The surface this nanobody covers is mostly β-strand, with exposed aliphatic side chains lying among glutamines. Around it are a loop carrying a phenylalanine, another loop that follows a helix, and a helical stretch near the C-terminus that presents a glutamate. The target is the DUF2116 family Zn-ribbon domain-containing protein from Pedobacter frigoris.

Target sequence: MEKLKACFFCSRSIKGRSDKRFCNDLCRSSYNYGIRRRTSMLLISHINCTLTRNRRILDKLITAGHAQVSKEVLLSDGFDFEHYTSVVSESFNTYCFCYDLGYQIIGEEQILLIKKEELSGLNS

Starting nanobody (VHH): EVQLVESGGGLVQAGESLRLSCAASGSIGEFYEMGWYRQPPGKQREGVAAIWSDGTERYAESVKGRFAISKANAKNTVYLQMNSLRPEDTAVYYCKVRQLFKLYWGQGTQVTVSS

Co-folded model of the target and the binder:
């Protein structure tokens, strides 16, 4: 395979097999490092945005005085039940928090909203 | 602010029954959760039974079939019927209610079950 191809990292011409992608090991290493770093930063940013969105949804409902909502209400607002910052378990109660605001699922469909401060020290 | 008054505790023999009451007064509003917790001697406080606004009831496994929670909404009162009591049920029993986003606890009532 003798066709000239561009290096994926530096864009200079390379010679060799048709599956050759880099001039040398330095170019390969630099390219792979950039890909891995970018992928990690995108994941972390996505998770942070999701947690921030979750907290905003909880804050809106709490501020409006809604102590109990359906699970569907949270889902329709874009709430993501797979992302939280902490879980507090107390007997048959499990609370999930996105920072300082959280929820408890009762039955299969109803959600009780709660502030983390209500569980601090005074609930032992 | 909500105030809770517990009653119905005491000393009983194993196999006997007691009925605990917890009357809530103060701020008017819906109670989203009402329940009973207990603290056995030298142990951490544990949940016993709870009832939520949608009618859901939950019980600790150790009391299922023996204890029954109920509420009288007109009196803002929650009850715990405790049947077939065992020495292991000896504890201080606490009432808990949730109004809006706040949790309120009672002062506790002693239940002692002798063999």
């Amino acid at each position: 395979m003798e066709k000239l191809k561009a290096c994926f990292f530096c864009s200079r011409s390379i010679k060799g097999r048709s599956d050759k992608r880099f001039c040398n090991d330095l170019c390969r290493s630099s390219y792979n490092y950039g890909i891995r770093r970018r992928t990690s930063m995108l994941l972390i940013s996505h998770i942070n945005c999701t947690l921030t969105r979750n907290r905003r949804i909880l804050d809106k409902l709490i501020t409006a005085g809604h102590a109990q909502v359906s699970k569907e209400v949270l889902l329709s607002d874009g709430f993501d039940f797979e992302h939280y910052t902490s879980v507090v378990s107390e007997s048959f109660n499990t609370y999930c928090f996105c920072y300082d605001l959280g929820y408890q699922i009762i039955g299969e469909e109803q959600i009780l909203l709660i502030k983390k401060e209500e569980l601090s020290g005074l609930n032992s | 602010e909500v105030q809770l008054v517990e009653s119905g505790g005491g000393l009983v023999q194993a196999g006997e029954s007691l009925r605990l009451s917890c009357a809530a007064s103060g701020s008017i509003g819906e109670f989203y959760e009402m329940g009973w917790y207990r603290q056995p001697p030298g142990k951490q406080r544990e949940g016993v039974a709870a009832i939520w606004s949608d009618g859901t009831e939950r019980y600790a496994e150790s009391v299922k079939g023996r204890f029954a929670i109920s509420k009288a909404n007109a009196k803002n009162t929650v009850y715990l019927q405790m049947n077939s009591l065992r020495p292991e049920d000896t504890a201080v029993y606490y009432c808990k209610v949730r109004q809006l986003f706040k949790l309120y606890w009672g002062q506790g009532t002693q239940v002692t079950v002798s063999s």

Both chains are numbered sequentially, not by an antibody convention. Every structure and every effect on binding described here comes from prediction, not from measurement.

In the starting complex, the binder's CDR2 gathers A50, W52 and R58 around target F92. Y32 of CDR1 lies against target A67, Q68 and L112. From CDR3, R98 reaches the strands, F101 settles beside target I62 and the following loop, and K102 pairs with target E118. Each trial is compared with the baseline, the best design up to that point.

The first trial is E33Y in CDR1, where the glutamate only grazes target N93 and Q104. The substitution is computed to be unfavorable. The tyrosine makes only marginal contact with target F92 and N93, and binder F101 shifts from target G65 toward K115. The ring may disturb its neighbors without finding a useful seat of its own.

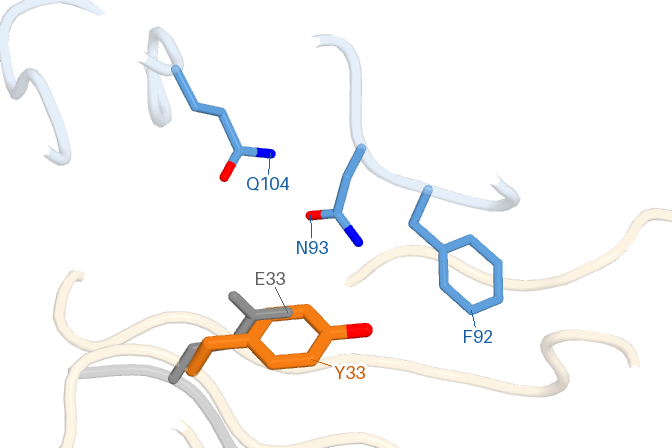
E33Y, with the old side chain in gray, the new one in orange, and target F92, N93 and Q104 in blue. These views use one predicted model apiece and draw its polar contacts as dashes; some don't hold up in repeat predictions, and the text doesn't count them.

Y32W/S53D enlarges the ring resting on target A67, Q68 and L112, and puts a charge on the CDR2 position that hydrogen-bonds to Q68. This pair is computed to be strongly unfavorable. The binder can no longer be placed reliably, so there are no new contacts to interpret and neither substitution can be singled out.

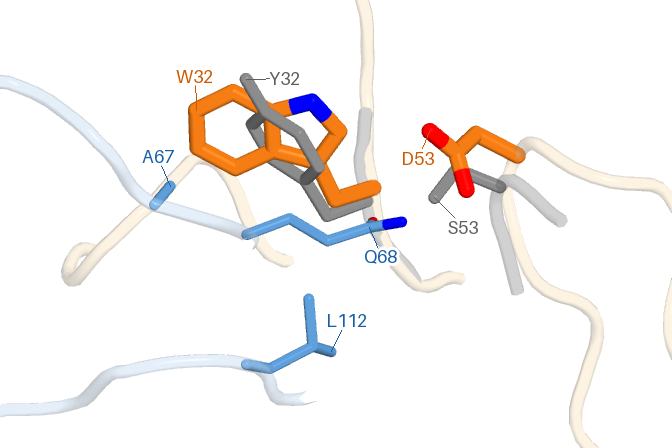
Y32W/S53D laid onto the baseline pose, beside target A67, Q68 and L112.

In A50L/L103D, the alanine being replaced sits against target F92, while the CDR3 leucine brushes target I114, E118, L119 and N123. The computed effect is highly unfavorable, and no dependable binding geometry emerges. Crowding at F92 and repulsion between the aspartate and E118 are both plausible causes.

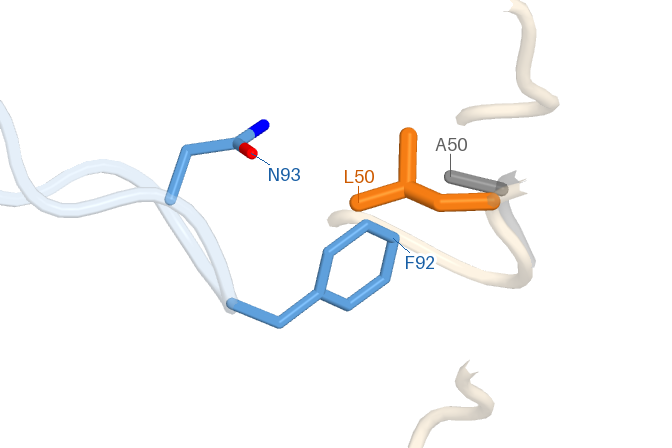
A50L superposed on the baseline pose, with target F92 and N93.

T56I exchanges a CDR2 threonine that just reaches target G107 for a nonpolar branched residue. It is computed to be neutral, and the threonine stays. The isoleucine leans on target I106 and binder L103 closes on target E118, but the added packing brings no evident benefit.

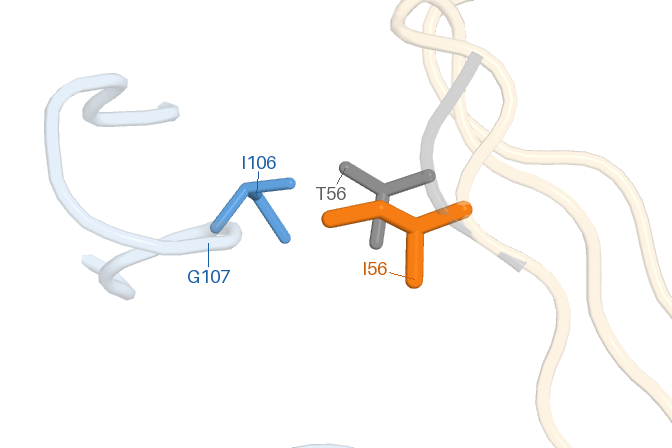
T56I next to target I106 and G107.

S53H/R58E alters two CDR2 residues: S53 hydrogen-bonds to target Q68, and R58 lies along target F92 and bonds to its backbone. The combination is computed to be very unfavorable, leaving the binder's placement uncertain. A glutamate side chain cannot donate the arginine's hydrogen bond, though the bulkier histidine could also be responsible.

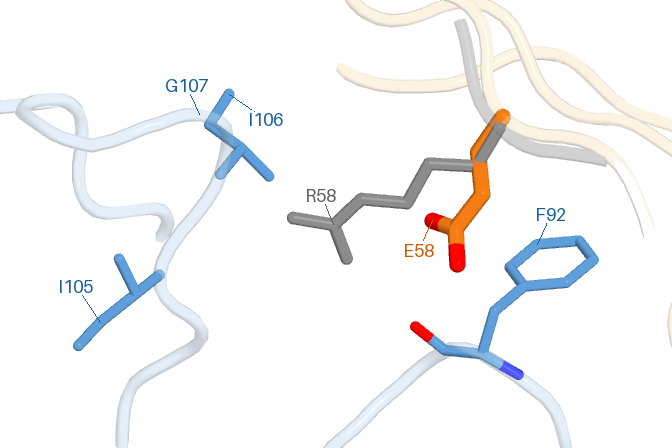
R58E overlaid on the baseline pose, near target F92, I105, I106 and G107.

S53T adds a methyl group to the serine that bonds to target Q68. This substitution is computed to be favorable and enters the baseline. The hydrogen bond survives, and new packing appears elsewhere: binder D54 on target Q110, binder T56 on target I106, and binder L103 on target E118. The β-branched side chain may steady CDR2 in a shape that fits the strands more closely.

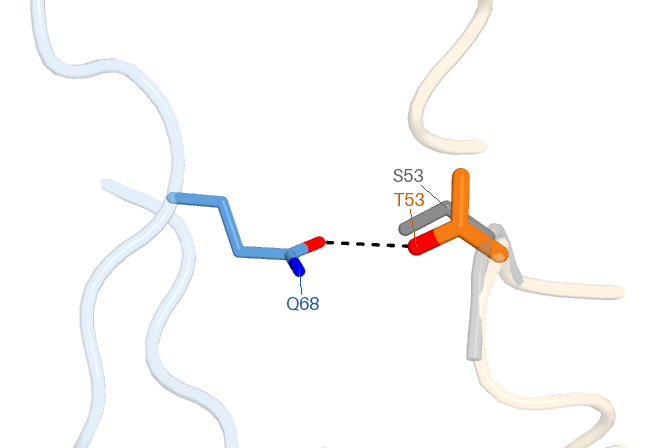
S53T and target Q68.

F101N/L103Q puts amides at two hydrophobic CDR3 positions. F101 nestles among target I62, G65, H66, A67 and L113, and L103 now rests on target I114 and E118, with a backbone hydrogen bond to the latter. The result is computed to be strongly unfavorable. The asparagine scarcely reaches the surface the ring covered, the glutamine bonds to the E118 backbone, and binder Y32, Y37 and R58 all lose contacts. Lost nonpolar burial is the likely cause, although the share of each position is unknown.

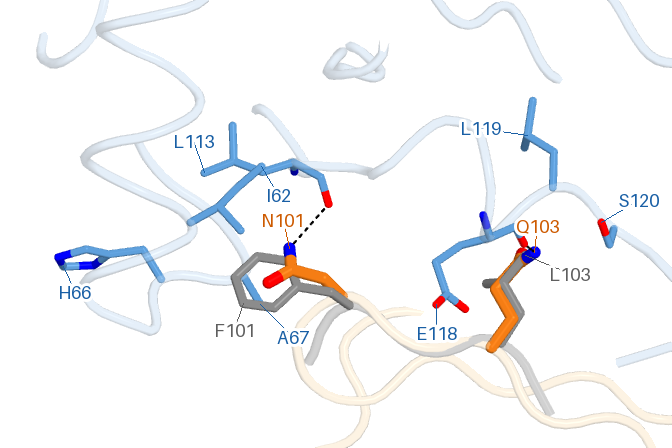
F101N/L103Q among target I62, H66, A67, L113, E118, L119 and S120.

Next comes D54N/Y59R in CDR2, where the aspartate lies against target Q110 and the tyrosine skims target F92. Computed to be favorable, the pair is carried forward. N54 keeps the Q110 contact and adds a hydrogen bond to the backbone of target I106, while R59 remains peripheral. Binder K102 also packs against target E118, though binder Y37 loses a bond to target E90. An amide can donate a hydrogen bond where a carboxylate cannot, which offers one explanation, but the two substitutions are not tested apart.

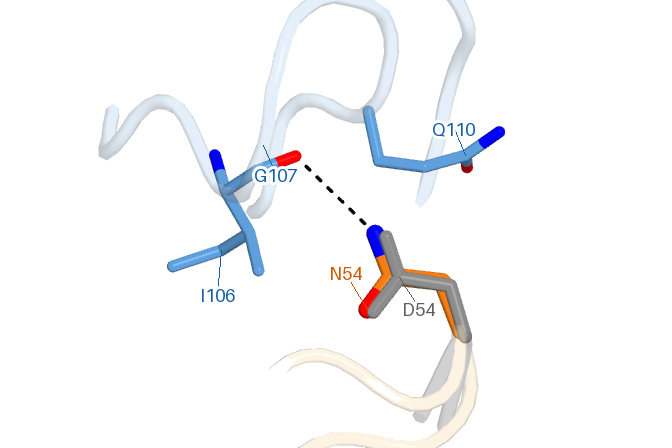
D54N with target I106, G107 and Q110.

I28S/L100D replaces a CDR1 isoleucine that has no persistent target contact and a CDR3 leucine that leans on target A67. Together they are computed to be favorable, and both join the baseline. S28 still stays clear of the target, D100 hardly meets A67, and binder T53 gives up its bond to target Q68. These contacts do not explain the gain.

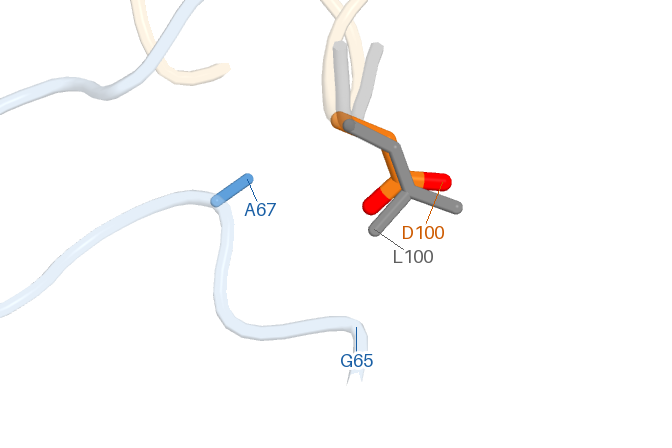
L100D beside target G65 and A67.

R58M/R98P removes two arginines. R58 holds target F92 by packing and a bond to its backbone, while R98 lies across target L112 and I114 and bonds to Q104 and the L113 backbone. The change is computed to be unfavorable by a wide margin. Methionine still touches F92 and proline still touches L112, but the arginines' hydrogen bonds are gone, as are those from binder T53 to target Q110 and binder N54 to target I106. New bonds to target N93 evidently do not compensate, and proline may also distort CDR3.

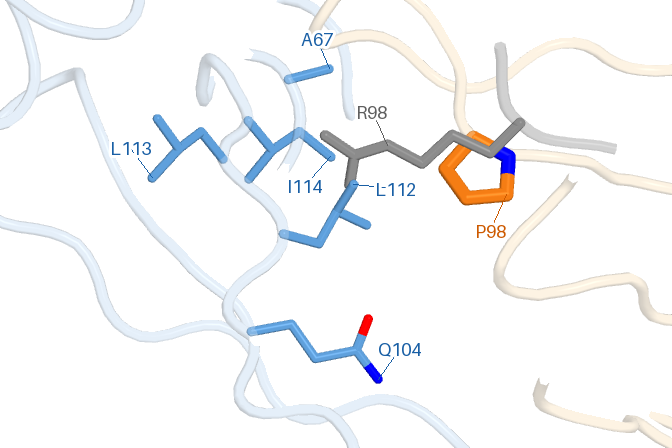
R98P against target A67, Q104, L112, L113 and I114.

W52L shrinks the CDR2 residue that spans target F92 and I106. The computed effect is unfavorable. Leucine reaches I106 but not F92, and the neighboring T53 and N54 lose hydrogen bonds to target Q110 and I106. The broad indole probably both bridges the two hydrophobic side chains and positions the rest of its loop.

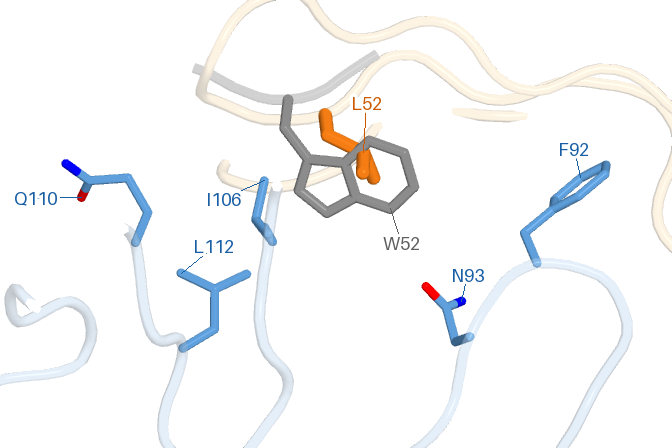
W52L with target F92, N93, I106, Q110 and L112.

L103I swaps the leucine on target I114 and E118 for its isomer. It is computed to make essentially no difference, so leucine is retained. Isoleucine reproduces both the packing and the backbone bond to E118, suggesting that this site tolerates either aliphatic shape.

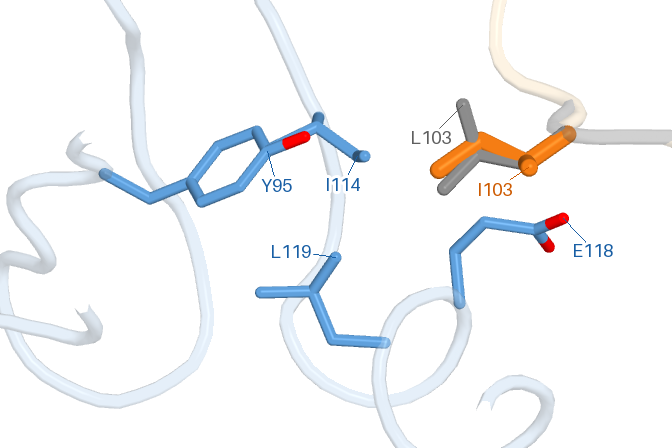
L103I near target Y95, I114, E118 and L119.

Y32I takes away the aromatic ring that covers target A67, Q68 and L112. The outcome is computed to be neutral, and the baseline is unchanged. Isoleucine holds on to L112 alone, so the tyrosine's contacts with A67 and Q68 appear to contribute little.

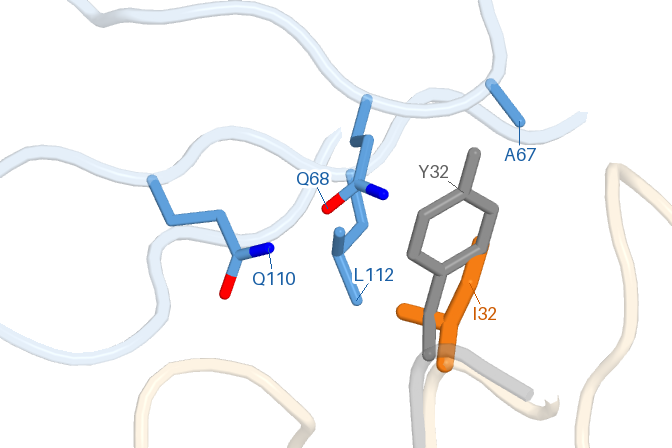
Y32I facing target A67, Q68, Q110 and L112.

K102Q removes the charge from the lysine that lies along target E118 and forms a salt bridge with it. This is computed to be unfavorable. Glutamine makes only glancing contact with E118, and CDR3 rearranges, gaining contacts with target K115 and L122 but losing others with G65, I114 and the L113 backbone. The lysine may help hold the loop in register as well as supplying a complementary charge.

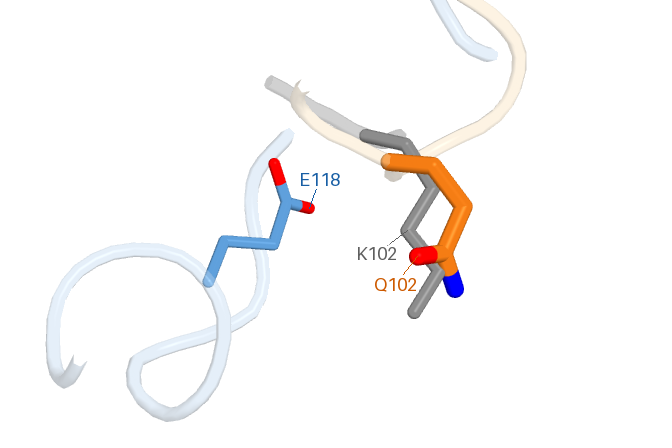
K102Q and target E118.

N54L/R98F makes two polar positions hydrophobic. N54 bonds to target Q110 and the I106 backbone, and R98 bonds to target Q104 and the L113 backbone while covering L112 and I114. The pair is computed to be roughly neutral and is not adopted. Both new residues keep the packing without the hydrogen bonds. Binder E33 now bonds to target N93 and Q104, binder T53 regains target Q68, and the salt bridge from binder K102 is lost. Covering L112 and I114 may matter more than charge at position 98, though opposing effects could be cancelling.

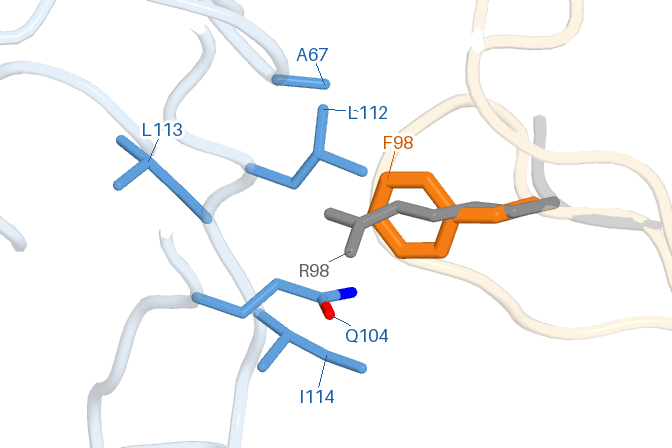
R98F over target A67, Q104, L112, L113 and I114.

N54Q/D100V lengthens the amide that bonds to target I106 and Q110, and replaces the aspartate at the edge of target A67. The computed outcome is strongly unfavorable. Glutamine rests on I106 without the asparagine's bonds, and valine settles on A67. Binder T53 and R98 lose their bonds to target Q110 and L113, while binder F101 picks up target I114, K115 and E118. The longer amide may fit poorly, or a hydrophobic residue at position 100 may draw CDR3 out of place.

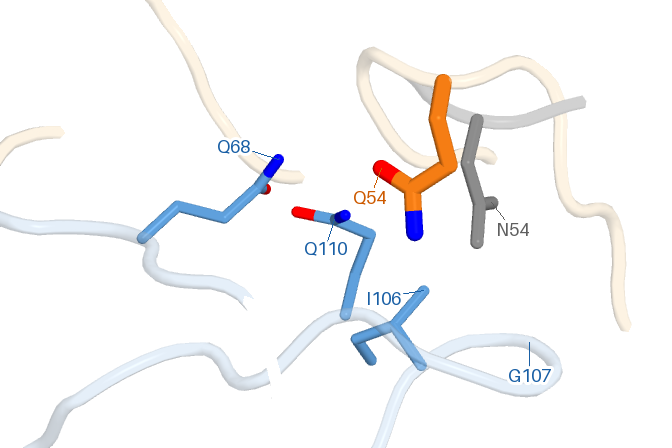
N54Q with target Q68, I106, G107 and Q110.

A50I/T56F adds bulk to CDR2, where the alanine meets target F92 and the threonine meets target I106. These substitutions are computed to be unfavorable. Isoleucine still contacts F92, and phenylalanine covers I106 and G107, but binder W52 loses its packing on F92 and binder R58 its bond to that residue's backbone. The larger side chains seem to displace better interactions than they create.

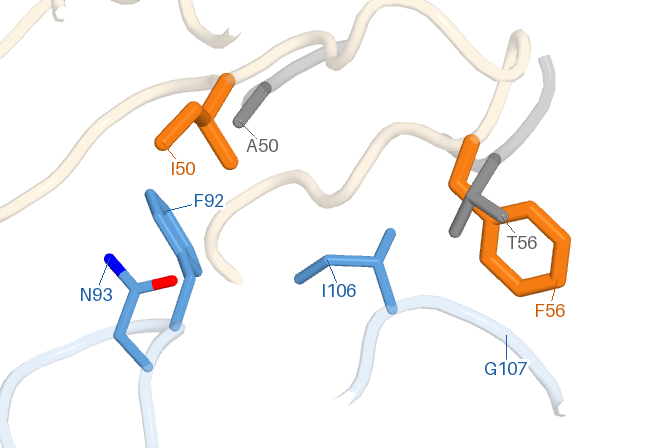
A50I/T56F beside target F92, N93, I106 and G107.

The best design overall carries I28S/S53T/D54N/Y59R/L100D. Its binding is computed to be far more favorable than that of the starting nanobody, although its interface is predicted with only moderate confidence.

Final sequence: EVQLVESGGGLVQAGESLRLSCAASGSSGEFYEMGWYRQPPGKQREGVAAIWTNGTERRAESVKGRFAISKANAKNTVYLQMNSLRPEDTAVYYCKVRQDFKLYWGQGTQVTVSS

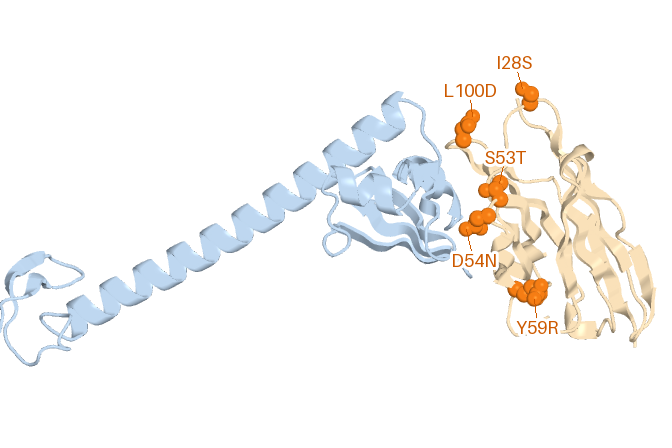
The whole final complex, with the target in pale blue, the binder in pale orange, and side chains that differ from the start as orange spheres.

The predictions favor a binder that holds target F92 and I106 with CDR2, and the surface around target I62, L112 to I114 and E118 with CDR3. In CDR2, that means tryptophan at 52 and threonine rather than serine at 53, each supported by a single substitution. Paired substitutions suggest, less firmly, a small residue at 50, asparagine at 54 and arginine at 58. In CDR3, the predictions favor lysine at 102 opposite target E118, and probably a large hydrophobic ring at 101, leucine or isoleucine at 103, and a side chain at 98 large enough to cover target L112 and I114, whether arginine or phenylalanine.

Binder position 32 accepts tyrosine or isoleucine, and 56 threonine or isoleucine. Binder S28, R59 and D100 belong to favorable pairs but have no clear role in contact, while framework Y37, G47 and W105 touch the target and remain untested. The predictions argue against tyrosine at 33 and, with the caution due to paired changes, against extra bulk at 50, proline at 98, and polar side chains at 101 or 103. Added packing alone is not reliably rewarded, especially when it disturbs the fit around target F92.